Recognition of a hemerythrin-like protein by an antibody Fv

The target was a hemerythrin-like domain-containing protein from Rhodocyclales. The site lay on its helices, where a charged, glutamate-rich stretch adjoined a largely hydrophobic patch.

Target sequence: MDSTHREFVDQAVAVGKASDTEFPALFAALVEHTRQHFEHENELMRTYDFPARAEHEHEHQRILDEMDHLAQRVANGRIGMARAYVEGVPIWFANHLATMDTDLAAYLKRQRG

Starting Fv: VH: EVQLVESGPSLVKPSQTLSLTCSVTGDSITKRYWNWIRKFPGNKLEFMGYIKEFGSTYYKPSLKSRISITRDTSKNQYFLQLNSVTAEDTATYYCARSNSRHILLWGSFDYWGQGTSVTVSS VL: DIQMTQTTSSLSASLGDGITISCRASQDIHKFLNWYQQKPDGTVKLLIYYSRFLYSGVPSRFSGSGSGTDYSLTISNLEQEDIATYFCQQYLKLPWTFGGGTKLEIK

Predicted complex (target, then binder):
Amino acid sequence: MDSTHREFVDQAVAVGKASDTEFPALFAALVEHTRQHFEHENELMRTYDFPARAEHEHEHQRILDEMDHLAQRVANGRIGMARAYVEGVPIWFANHLATMDTDLAAYLKRQRG
Amino acid sequence: EVQLVESGPSLVKPSQTLSLTCSVTGDSITKRYWNWIRKFPGNKLEFMGYIKEFGSTYYKPSLKSRISITRDTSKNQYFLQLNSVTAEDTATYYCARSNSRHILLWGSFDYWGQGTSVTVSS
Amino acid sequence: DIQMTQTTSSLSASLGDGITISCRASQDIHKFLNWYQQKPDGTVKLLIYYSRFLYSGVPSRFSGSGSGTDYSLTISNLEQEDIATYFCQQYLKLPWTFGGGTKLEIK
């Protein structure tokens, strides 16, 4: 897991431990960190002409859309689903999003080497 | 409302290819993951594989040498081929949608077909 | 592969009772567990996802709980329509795997 993924996982764990009063601000920060991470990966895929780029960008946008929806609910005081999401996201990254990144990493290695 | 309907032969001879069709209405097969699941005599369920929004597939490793999942997006249908069948492939076959829009539902089969019974016998 | 075990293959209970169906994973599945109902006519419905959330349209007499390797489905105030076989399924790691099912009968 690269350092960016480690930082995301650590941030998600910290948000999961937040009090109800702290949670809205910390969740919003997690959403923004995720957006920046995905923008960076999209740039890499475009720069190296990754063959599965459209599928990966679709996955990124779907995740961001879900997080934005949850952020709106959190802003209205409804944090239950967002808490479950934050609990599950680090585990999901470890098993599924990391697989997508592994495909990109393997492709970039073949392009460079 | 999302509906999935399986169709195909109810009897297949050993060593032949089992071919099934899932017809989908109420959703596009270019959205979500589209799965094949079978239920053996004795109530054991087995996930077989899926086809994703952009056409890439996953197959259970024990089936990988014999299975193919394909689609026809113009007909909103997806297909199962299982080669070299034996009596052990006798089962009820289900198509099912998994909801790829939500991380907490991404591997949850939220709509199933009614199933089609397939017997492999000479 | 993660193996899912439902040690109770069938249960009998009376209308109005509460029952609990157990499911155990061979390793920690971090609450990535679904519950399904298969009616005698063969129709299958998703009841519970992420160990505890009710899927849309599922009556509140159904509830799920658990963590780690041990999970359960509770049905309160049993009704005739609850006659079915109940399956758990993990979705942490591919291939997805199912428990062996628990058949519920109303006596």
């Amino acid at each position: 897991m690269d350092s960016t993924h480690r930082e995301f996982v650590d941030q998600a764990v910290a948000v999961g431990k937040a009090s109800d009063t702290e949670f809205p601000a910390l969740f919003a920060a997690l959403v923004e960190h995720t957006r920046q991470h995905f923008e960076h990966e999209n740039e890499l895929m475009r720069t190296y002409d990754f063959p599965a780029r459209a599928e990966h960008e679709h996955e990124h946008q779907r995740i961001l859309d879900e997080m934005d929806h949850l952020a709106q609910r959190v802003a209205n005081g409804r944090i239950g689903m967002a808490r479950a999401y934050v609990e599950g996201v680090p585990i999901w990254f470890a098993n599924h999003l990391a697989t997508m990144d592994t495909d990109l990493a393997a492709y970039l290695k073949r392009q460079r080497g | 409302e999302v509906q999935l309907v399986e169709s195909g032969p109810s009897l297949v001879k050993p060593s032949q290819t089992l071919s099934l069709t899932c017809s989908v209405t109420g959703d596009s097969i270019t959205k979500r993951y589209w799965n094949w699941i079978r239920k053996f005599p004795g109530n054991k369920l087995e996930f077989m594989g899926y086809i994703k929004e952009f056409g890439s597939t996953y197959y259970k490793p024990s089936l990988k040498s014999r299975i193919s999942i394909t689609r026809d997006t113009s007909k909103n249908q997806y297909f199962l081929q299982l080669n070299s069948v034996t009596a052990e492939d006798t089962a009820t076959y289900y198509c099912a949608r998994s909801n790829s829009r939500h991380i907490l539902l991404w591997g949850s089969f939220d709509y199933w077909g009614q199933g089609t019974s397939v017997t492999v016998s000479s | 592969d993660i193996q899912m075990t439902q040690t109770t293959s069938s249960l009998s209970a009376s209308l109005g009772d509460g029952i609990t169906i157990s499911c155990r994973a061979s390793q920690d599945i971090h609450k990535f567990l679904n519950w399904y109902q298969q009616k005698p006519d063969g129709t299958v419905k998703l009841l519970i996802y992420y160990s505890r959330f009710l899927y849309s349209g599922v009556p509140s007499r159904f509830s799920g709980s658990g963590s780690g390797t041990d999970y359960s489905l509770t049905i309160s105030n049993l009704e005739q329509e609850d006659i079915a076989t109940y399956f758990c399924q993990q979705y942490l790691k591919l291939p997805w795997t199912f428990g062996g099912g628990t058949k519920l009968e109303i006596k």

All structures were generated by modelling, and all effects on binding were predicted from them, not measured. Numbering is sequential along each chain. Antibody residues are marked heavy or light, and unmarked residues belong to the target. Each mutant was made from the best design so far, called the template.

1. Heavy serine 56, hydrogen-bonded to Glu55, was changed to glutamate, and heavy leucine 104, resting against Ala84 and Tyr85, to alanine. The mutant was dropped, with far worse predicted binding. It could not be placed reliably, but repulsion from Glu55 and lost hydrophobic contact were plausible causes.

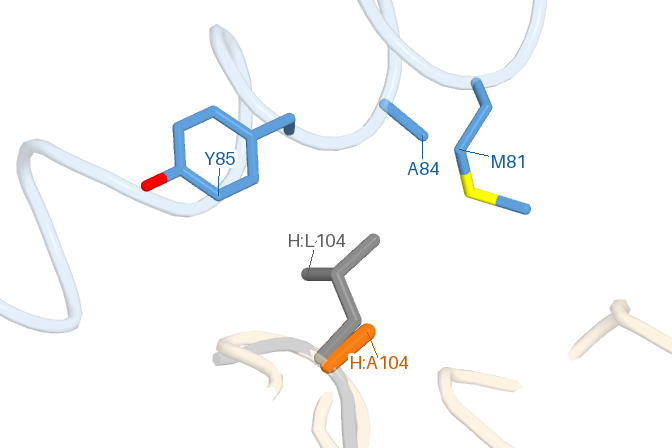
Heavy leucine 104 to alanine, laid onto the template's pose near Met81, Ala84 and Tyr85, with the old side chain gray, the new orange and target residues blue. The close-ups each come from a single predicted structure, whose polar contacts are dashed; the text goes by what most predictions agree on, which may be fewer bonds.

2. Heavy leucine 104, against Ala84 and Tyr85, was changed to phenylalanine, and light tyrosine 91, grazing His96, to histidine. According to the prediction, the mutant bound worse than the template. Both new residues kept those contacts, but heavy Ile103 shifted from Ile63 to Val89 and light Tyr50 left Ala84. The larger ring at heavy 104 may have displaced its neighbours.

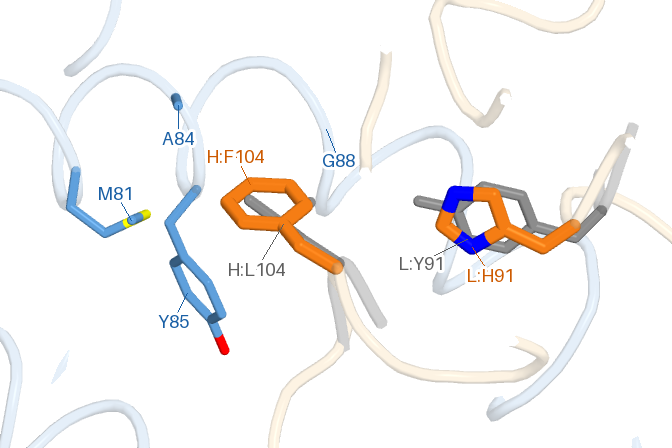
Heavy leucine 104 to phenylalanine and light tyrosine 91 to histidine, with Ala84 and Tyr85.

3. Heavy serine 56, bonded to Glu55, was changed to proline, and heavy leucine 104, on Ala84 and Tyr85, to isoleucine. The computed verdict was much worse binding, and no dependable pose emerged. Proline lacks the hydroxyl, and either substitution could have distorted its loop.

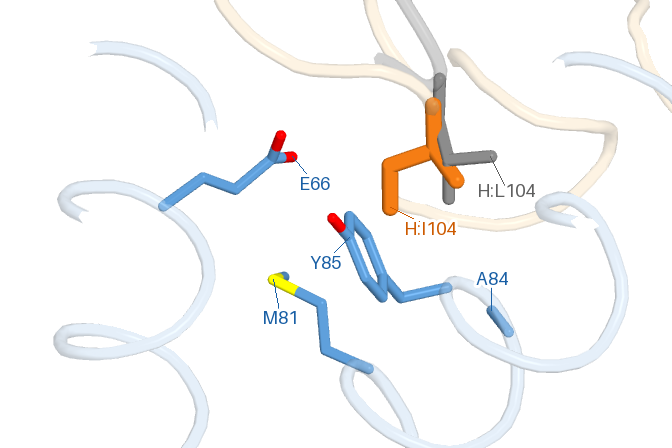
Heavy leucine 104 to isoleucine, with Met81, Ala84 and Tyr85.

4. Heavy serine 100 to aspartate and light leucine 92 to tyrosine altered residues with backbone hydrogen bonds to Arg62 and His96, respectively. Heavy tryptophan 106, against Trp92 and His96, went to asparagine, and light arginine 52, brushing Ala84 and Glu87, to leucine. Versus the template, this was predicted to be much the weaker binder. Its placement was uncertain, leaving the cause unresolved.

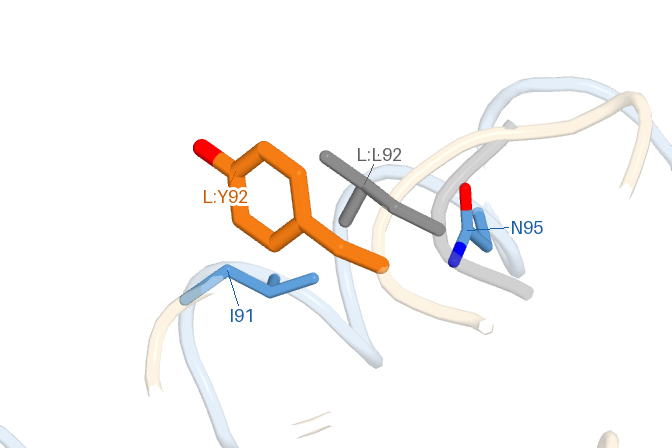
Light leucine 92 to tyrosine, with Ile91 and Asn95.

5. Heavy histidine 102, which lay against Glu66 and hydrogen-bonded to it, was changed to serine, and heavy tryptophan 106, on Trp92 and His96, to glutamate. When both were introduced, predicted binding improved, and the mutant became the template. Serine kept the Glu66 bond, while glutamate formed a salt bridge with Arg62 and both touched and hydrogen-bonded to Trp92. Heavy Ile103 moved from Ile63 to Val89. The new polar pairings probably helped, although neither substitution was tested alone.

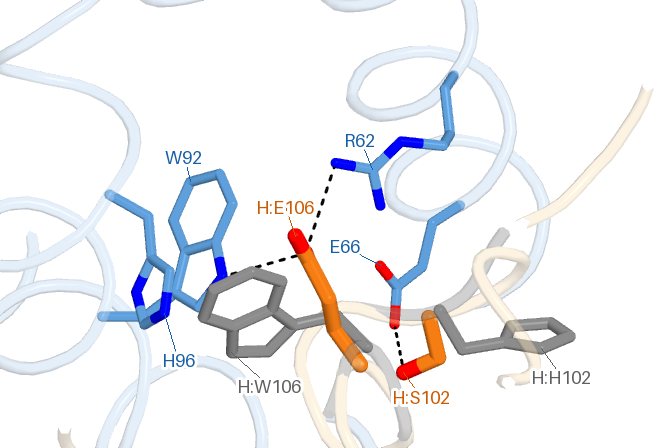
Heavy tryptophan 106 to glutamate and heavy histidine 102 to serine, with Arg62, Glu66 and Trp92.

6. Heavy lysine 52, paired with Glu55, was changed to arginine, and heavy glutamate 106, bonded to Arg62 and Trp92, to glycine. Heavy isoleucine 103, nestled among Tyr85, Val89 and Trp92, went to phenylalanine. The mutant was discarded as a far poorer binder in the model. Arginine bridged Glu55 and Glu59, and phenylalanine reached Gly88 but lost isoleucine's backbone bond to Glu66. Glycine made no lasting contact, and light Phe32 left Ile91. These losses likely outweighed the gains.

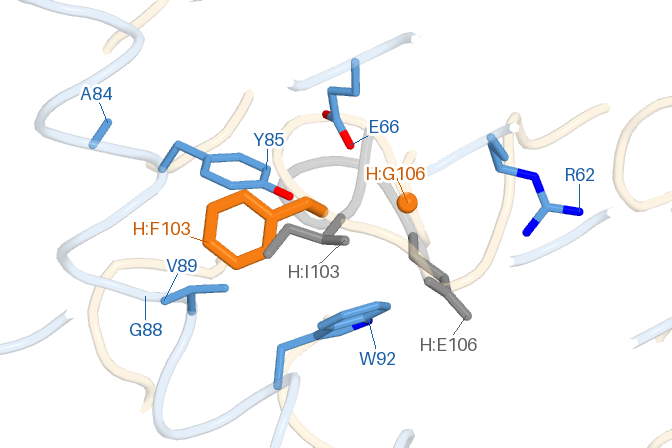
Heavy isoleucine 103 to phenylalanine and heavy glutamate 106 to glycine, with Arg62, Tyr85 and Trp92.

7. Heavy arginine 101, grazing Glu66, was changed to leucine, and heavy serine 102, bonded to Glu66, to tryptophan. Light phenylalanine 32, covering Gly88, Ile91 and Trp92, went to isoleucine, and light lysine 93, brushing Asn95, to arginine. The prediction put binding far below the template's. Tryptophan lay against Glu66 and His69 without the hydrogen bond, isoleucine scarcely reached Ile91, and heavy Glu106 lost its Trp92 bond. A new backbone bond from heavy Leu104 to Glu66 apparently could not compensate.

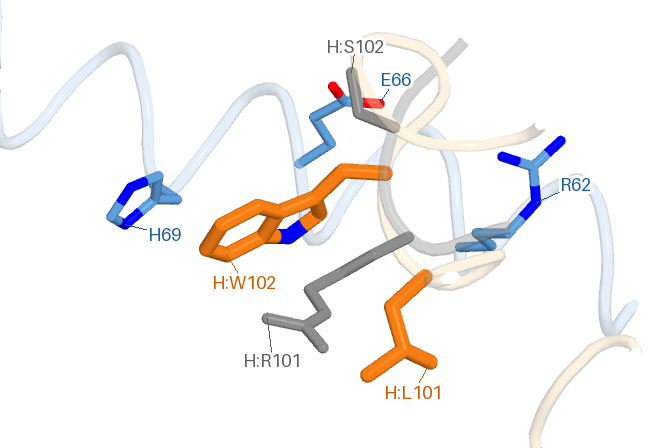
Heavy serine 102 to tryptophan and heavy arginine 101 to leucine, with Arg62, Glu66 and His69.

8. Heavy arginine 101 to methionine and light tyrosine 49 to leucine altered marginal contacts with Glu66 and Met81, respectively. Light tyrosine 50, touching Ala84 and bonded to Glu87, went to histidine, and light phenylalanine 53, on Met81 and Ala84, to methionine. The verdict was sharply worsened predicted binding. No trustworthy complex resulted, though reduced aromatic cover around Ala84 may have contributed.

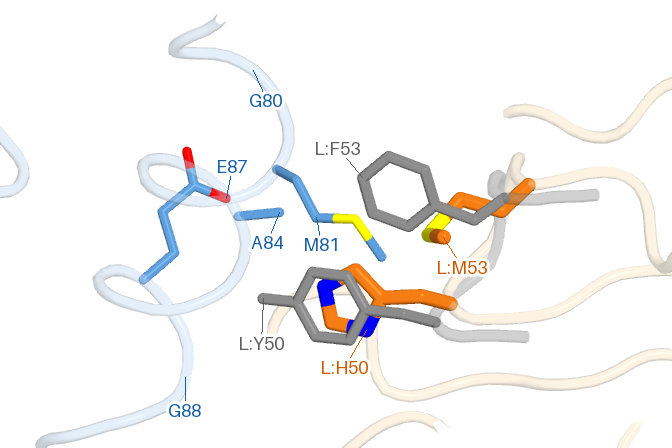
Light tyrosine 50 to histidine and light phenylalanine 53 to methionine, with Met81, Ala84 and Glu87.

9. Light lysine 31 and light arginine 52, both salt-bridged to Glu87, were changed to tryptophan and leucine, respectively. Light tyrosine 49, skimming Met81, went to isoleucine, and light phenylalanine 53, on Met81 and Ala84, to leucine. Beside the template, this mutant was expected to bind far more weakly. Its pose was unsettled, but removing both positive partners of Glu87 was a likely cost.

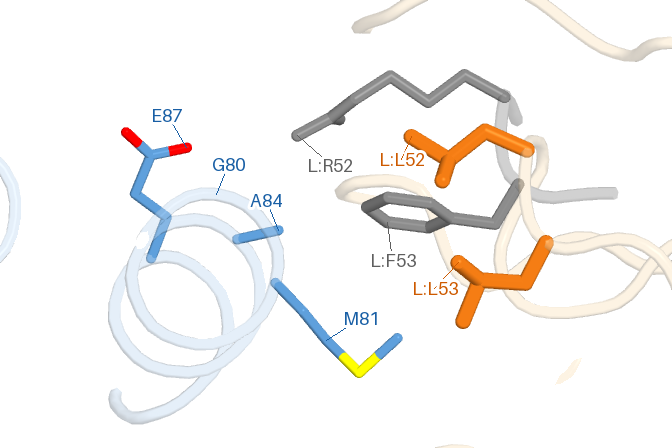
Light phenylalanine 53 to leucine and light arginine 52 to leucine, with Met81, Ala84 and Glu87.

10. Heavy phenylalanine 54, spanning Ala54, Glu55 and His58, was changed to valine, and heavy serine 100, backbone-bonded to Arg62, to tyrosine. Heavy isoleucine 103, among Tyr85, Val89 and Trp92, and light phenylalanine 53, on Met81 and Ala84, both went to leucine. With these introduced, modelled binding weakened. Valine reached only Glu55, tyrosine found no steady partner, and the leucines lost Val89 and Met81, respectively. Heavy Glu106 also lost its Trp92 bond, suggesting a generally looser fit.

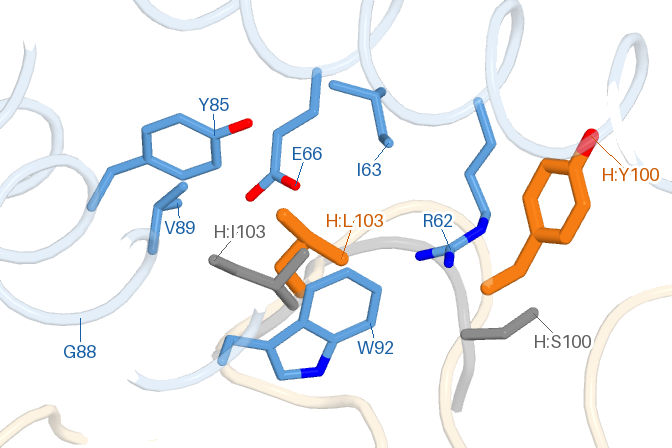
Heavy isoleucine 103 to leucine and heavy serine 100 to tyrosine, with Arg62, Tyr85, Val89 and Trp92.

11. Heavy serine 56, now only grazing Glu55, was changed to phenylalanine, and light tyrosine 50, touching Ala84 and bonded to Glu87, to arginine. The mutant was set aside, its predicted binding far worse. No pose was secure. Arginine may have been a poor substitute for the ring over Ala84, or phenylalanine a poor neighbour for Glu55.

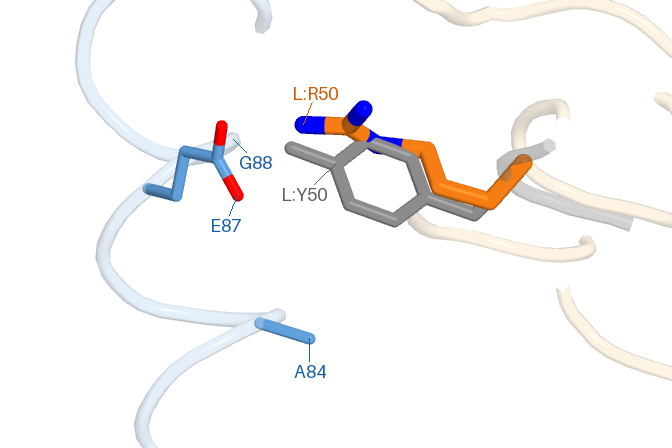
Light tyrosine 50 to arginine, with Ala84, Glu87 and Gly88.

12. Heavy lysine 31, without a steady contact, was changed to serine, and heavy lysine 52, paired with Glu55, to arginine. Light leucine 92, now just brushing Ile91, Asn95 and His96, went to valine. By prediction, the mutant bound better than the template and replaced it. Arginine paired with Glu59, serine remained unengaged, and valine grazed Ile91 and Asn95. The new pairing may have helped, but the same arginine had appeared in mutant 6, and the contacts did not clearly explain the gain.

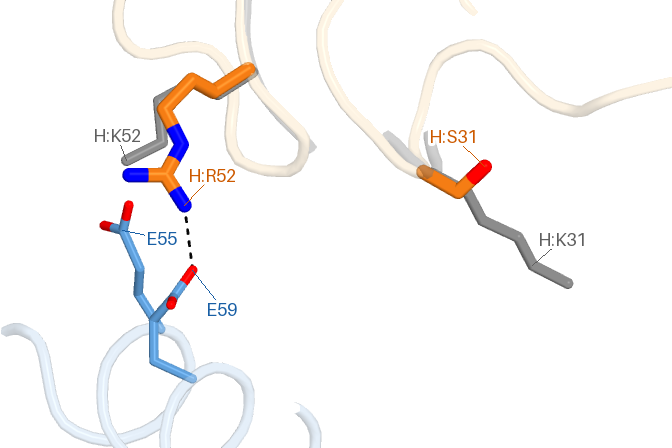
Heavy lysine 52 to arginine and heavy lysine 31 to serine, with Glu55 and Glu59.

13. Heavy phenylalanine 54, across Ala54, Glu55 and His58, was changed to serine, and heavy serine 100, backbone-bonded to Arg62, to asparagine. Heavy leucine 104, on Ala84, went to tryptophan, and light arginine 52, now skimming Ala84 and Glu87, to tyrosine. The computed verdict was a large loss of binding. No reliable arrangement was found; lost aromatic contact at His58 and crowding near Ala84 were possible reasons.

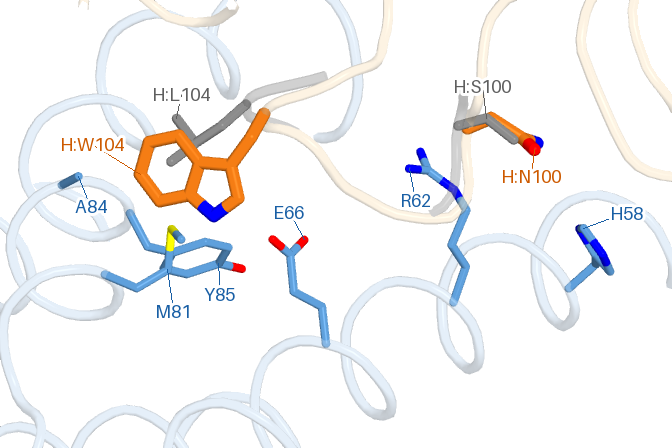
Heavy leucine 104 to tryptophan and heavy serine 100 to asparagine, laid onto the template's pose, with Arg62, Ala84 and Tyr85.

14. Heavy arginine 32 to asparagine and light tyrosine 91 to serine altered residues lacking steady contacts. Heavy serine 56, grazing Glu55, went to arginine, and heavy serine 100, backbone-bonded to Arg62, to proline. Versus the template, the mutant was the stronger predicted binder and was carried forward. Arginine formed a salt bridge with Glu55, proline kept the backbone bond while leaning on Arg62, and light Val92 gained a backbone bond to Asn95. The other two new residues stayed unengaged. Giving Glu55 its own partner and stiffening the heavy loop at Arg62 may both have helped.

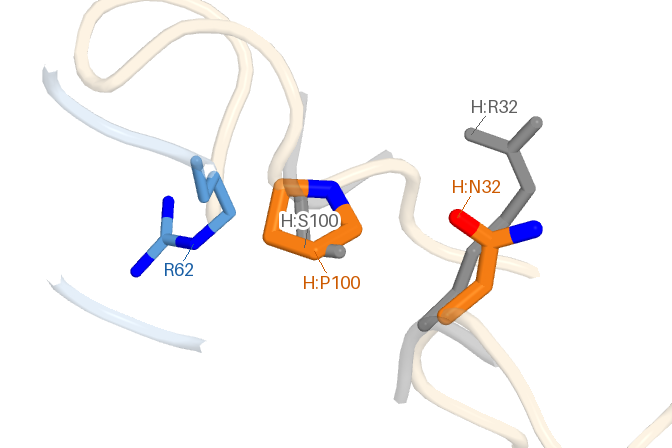
Heavy serine 100 to proline and heavy arginine 32 to asparagine, with Arg62.

15. Heavy glutamate 106, bonded to Arg62 and Trp92, was changed to aspartate, and light phenylalanine 32, on Gly88 and Ile91, to asparagine. When these entered the template, predicted binding weakened. Aspartate bonded to His96 instead, probably being too short for the former partners. Asparagine held no contact, although heavy Ile103 reached Gly88.

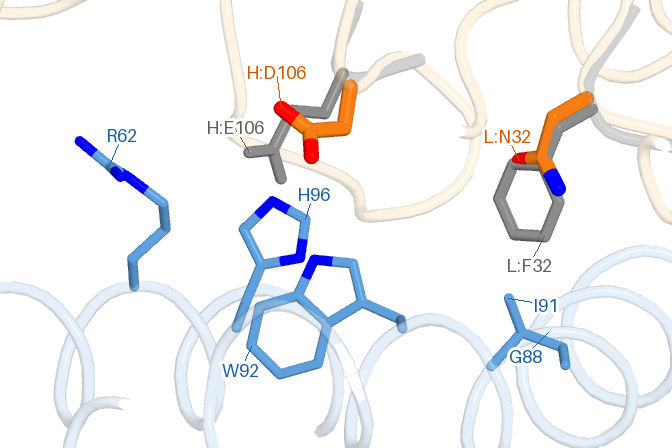
Heavy glutamate 106 to aspartate and light phenylalanine 32 to asparagine, with Arg62, Ile91, Trp92 and His96.

The best design was mutant 14, which also carried the substitutions of mutants 5 and 12. Its interface was modelled with confidence, and it was predicted to bind far better than the starting Fv.

Final Fv: VH: EVQLVESGPSLVKPSQTLSLTCSVTGDSITSNYWNWIRKFPGNKLEFMGYIREFGRTYYKPSLKSRISITRDTSKNQYFLQLNSVTAEDTATYYCARSNPRSILLEGSFDYWGQGTSVTVSS VL: DIQMTQTTSSLSASLGDGITISCRASQDIHKFLNWYQQKPDGTVKLLIYYSRFLYSGVPSRFSGSGSGTDYSLTISNLEQEDIATYFCQQSVKLPWTFGGGTKLEIK

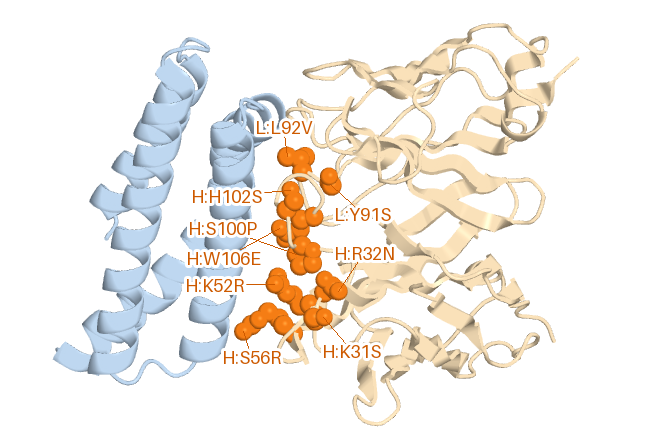
The final complex, with the target pale blue, the antibody pale orange and side chains differing from the start as orange spheres.

Along the charged stretch, the predictions favored complementary partners: arginines at heavy 52 and 56 for Glu59 and Glu55, and glutamate at heavy 106 for Arg62 and Trp92. Heavy Pro100 suited Arg62, while heavy Ser102 and the backbone of heavy Ile103 bonded to Glu66. On the hydrophobic patch, they favored aliphatic heavy Ile103 and heavy Leu104 around Tyr85, aromatic rings at light 32, 50 and 53 over Ile91, Ala84 and Met81, and positive light Lys31 beside Glu87. Heavy Phe54 supplied a further ring against His58.

They disfavored shrinking those rings, replacing heavy Leu104, shortening heavy Glu106, placing an acid beside Glu55 and stripping positive charge from around Glu87. Because every mutant combined substitutions, each preference remained an inference.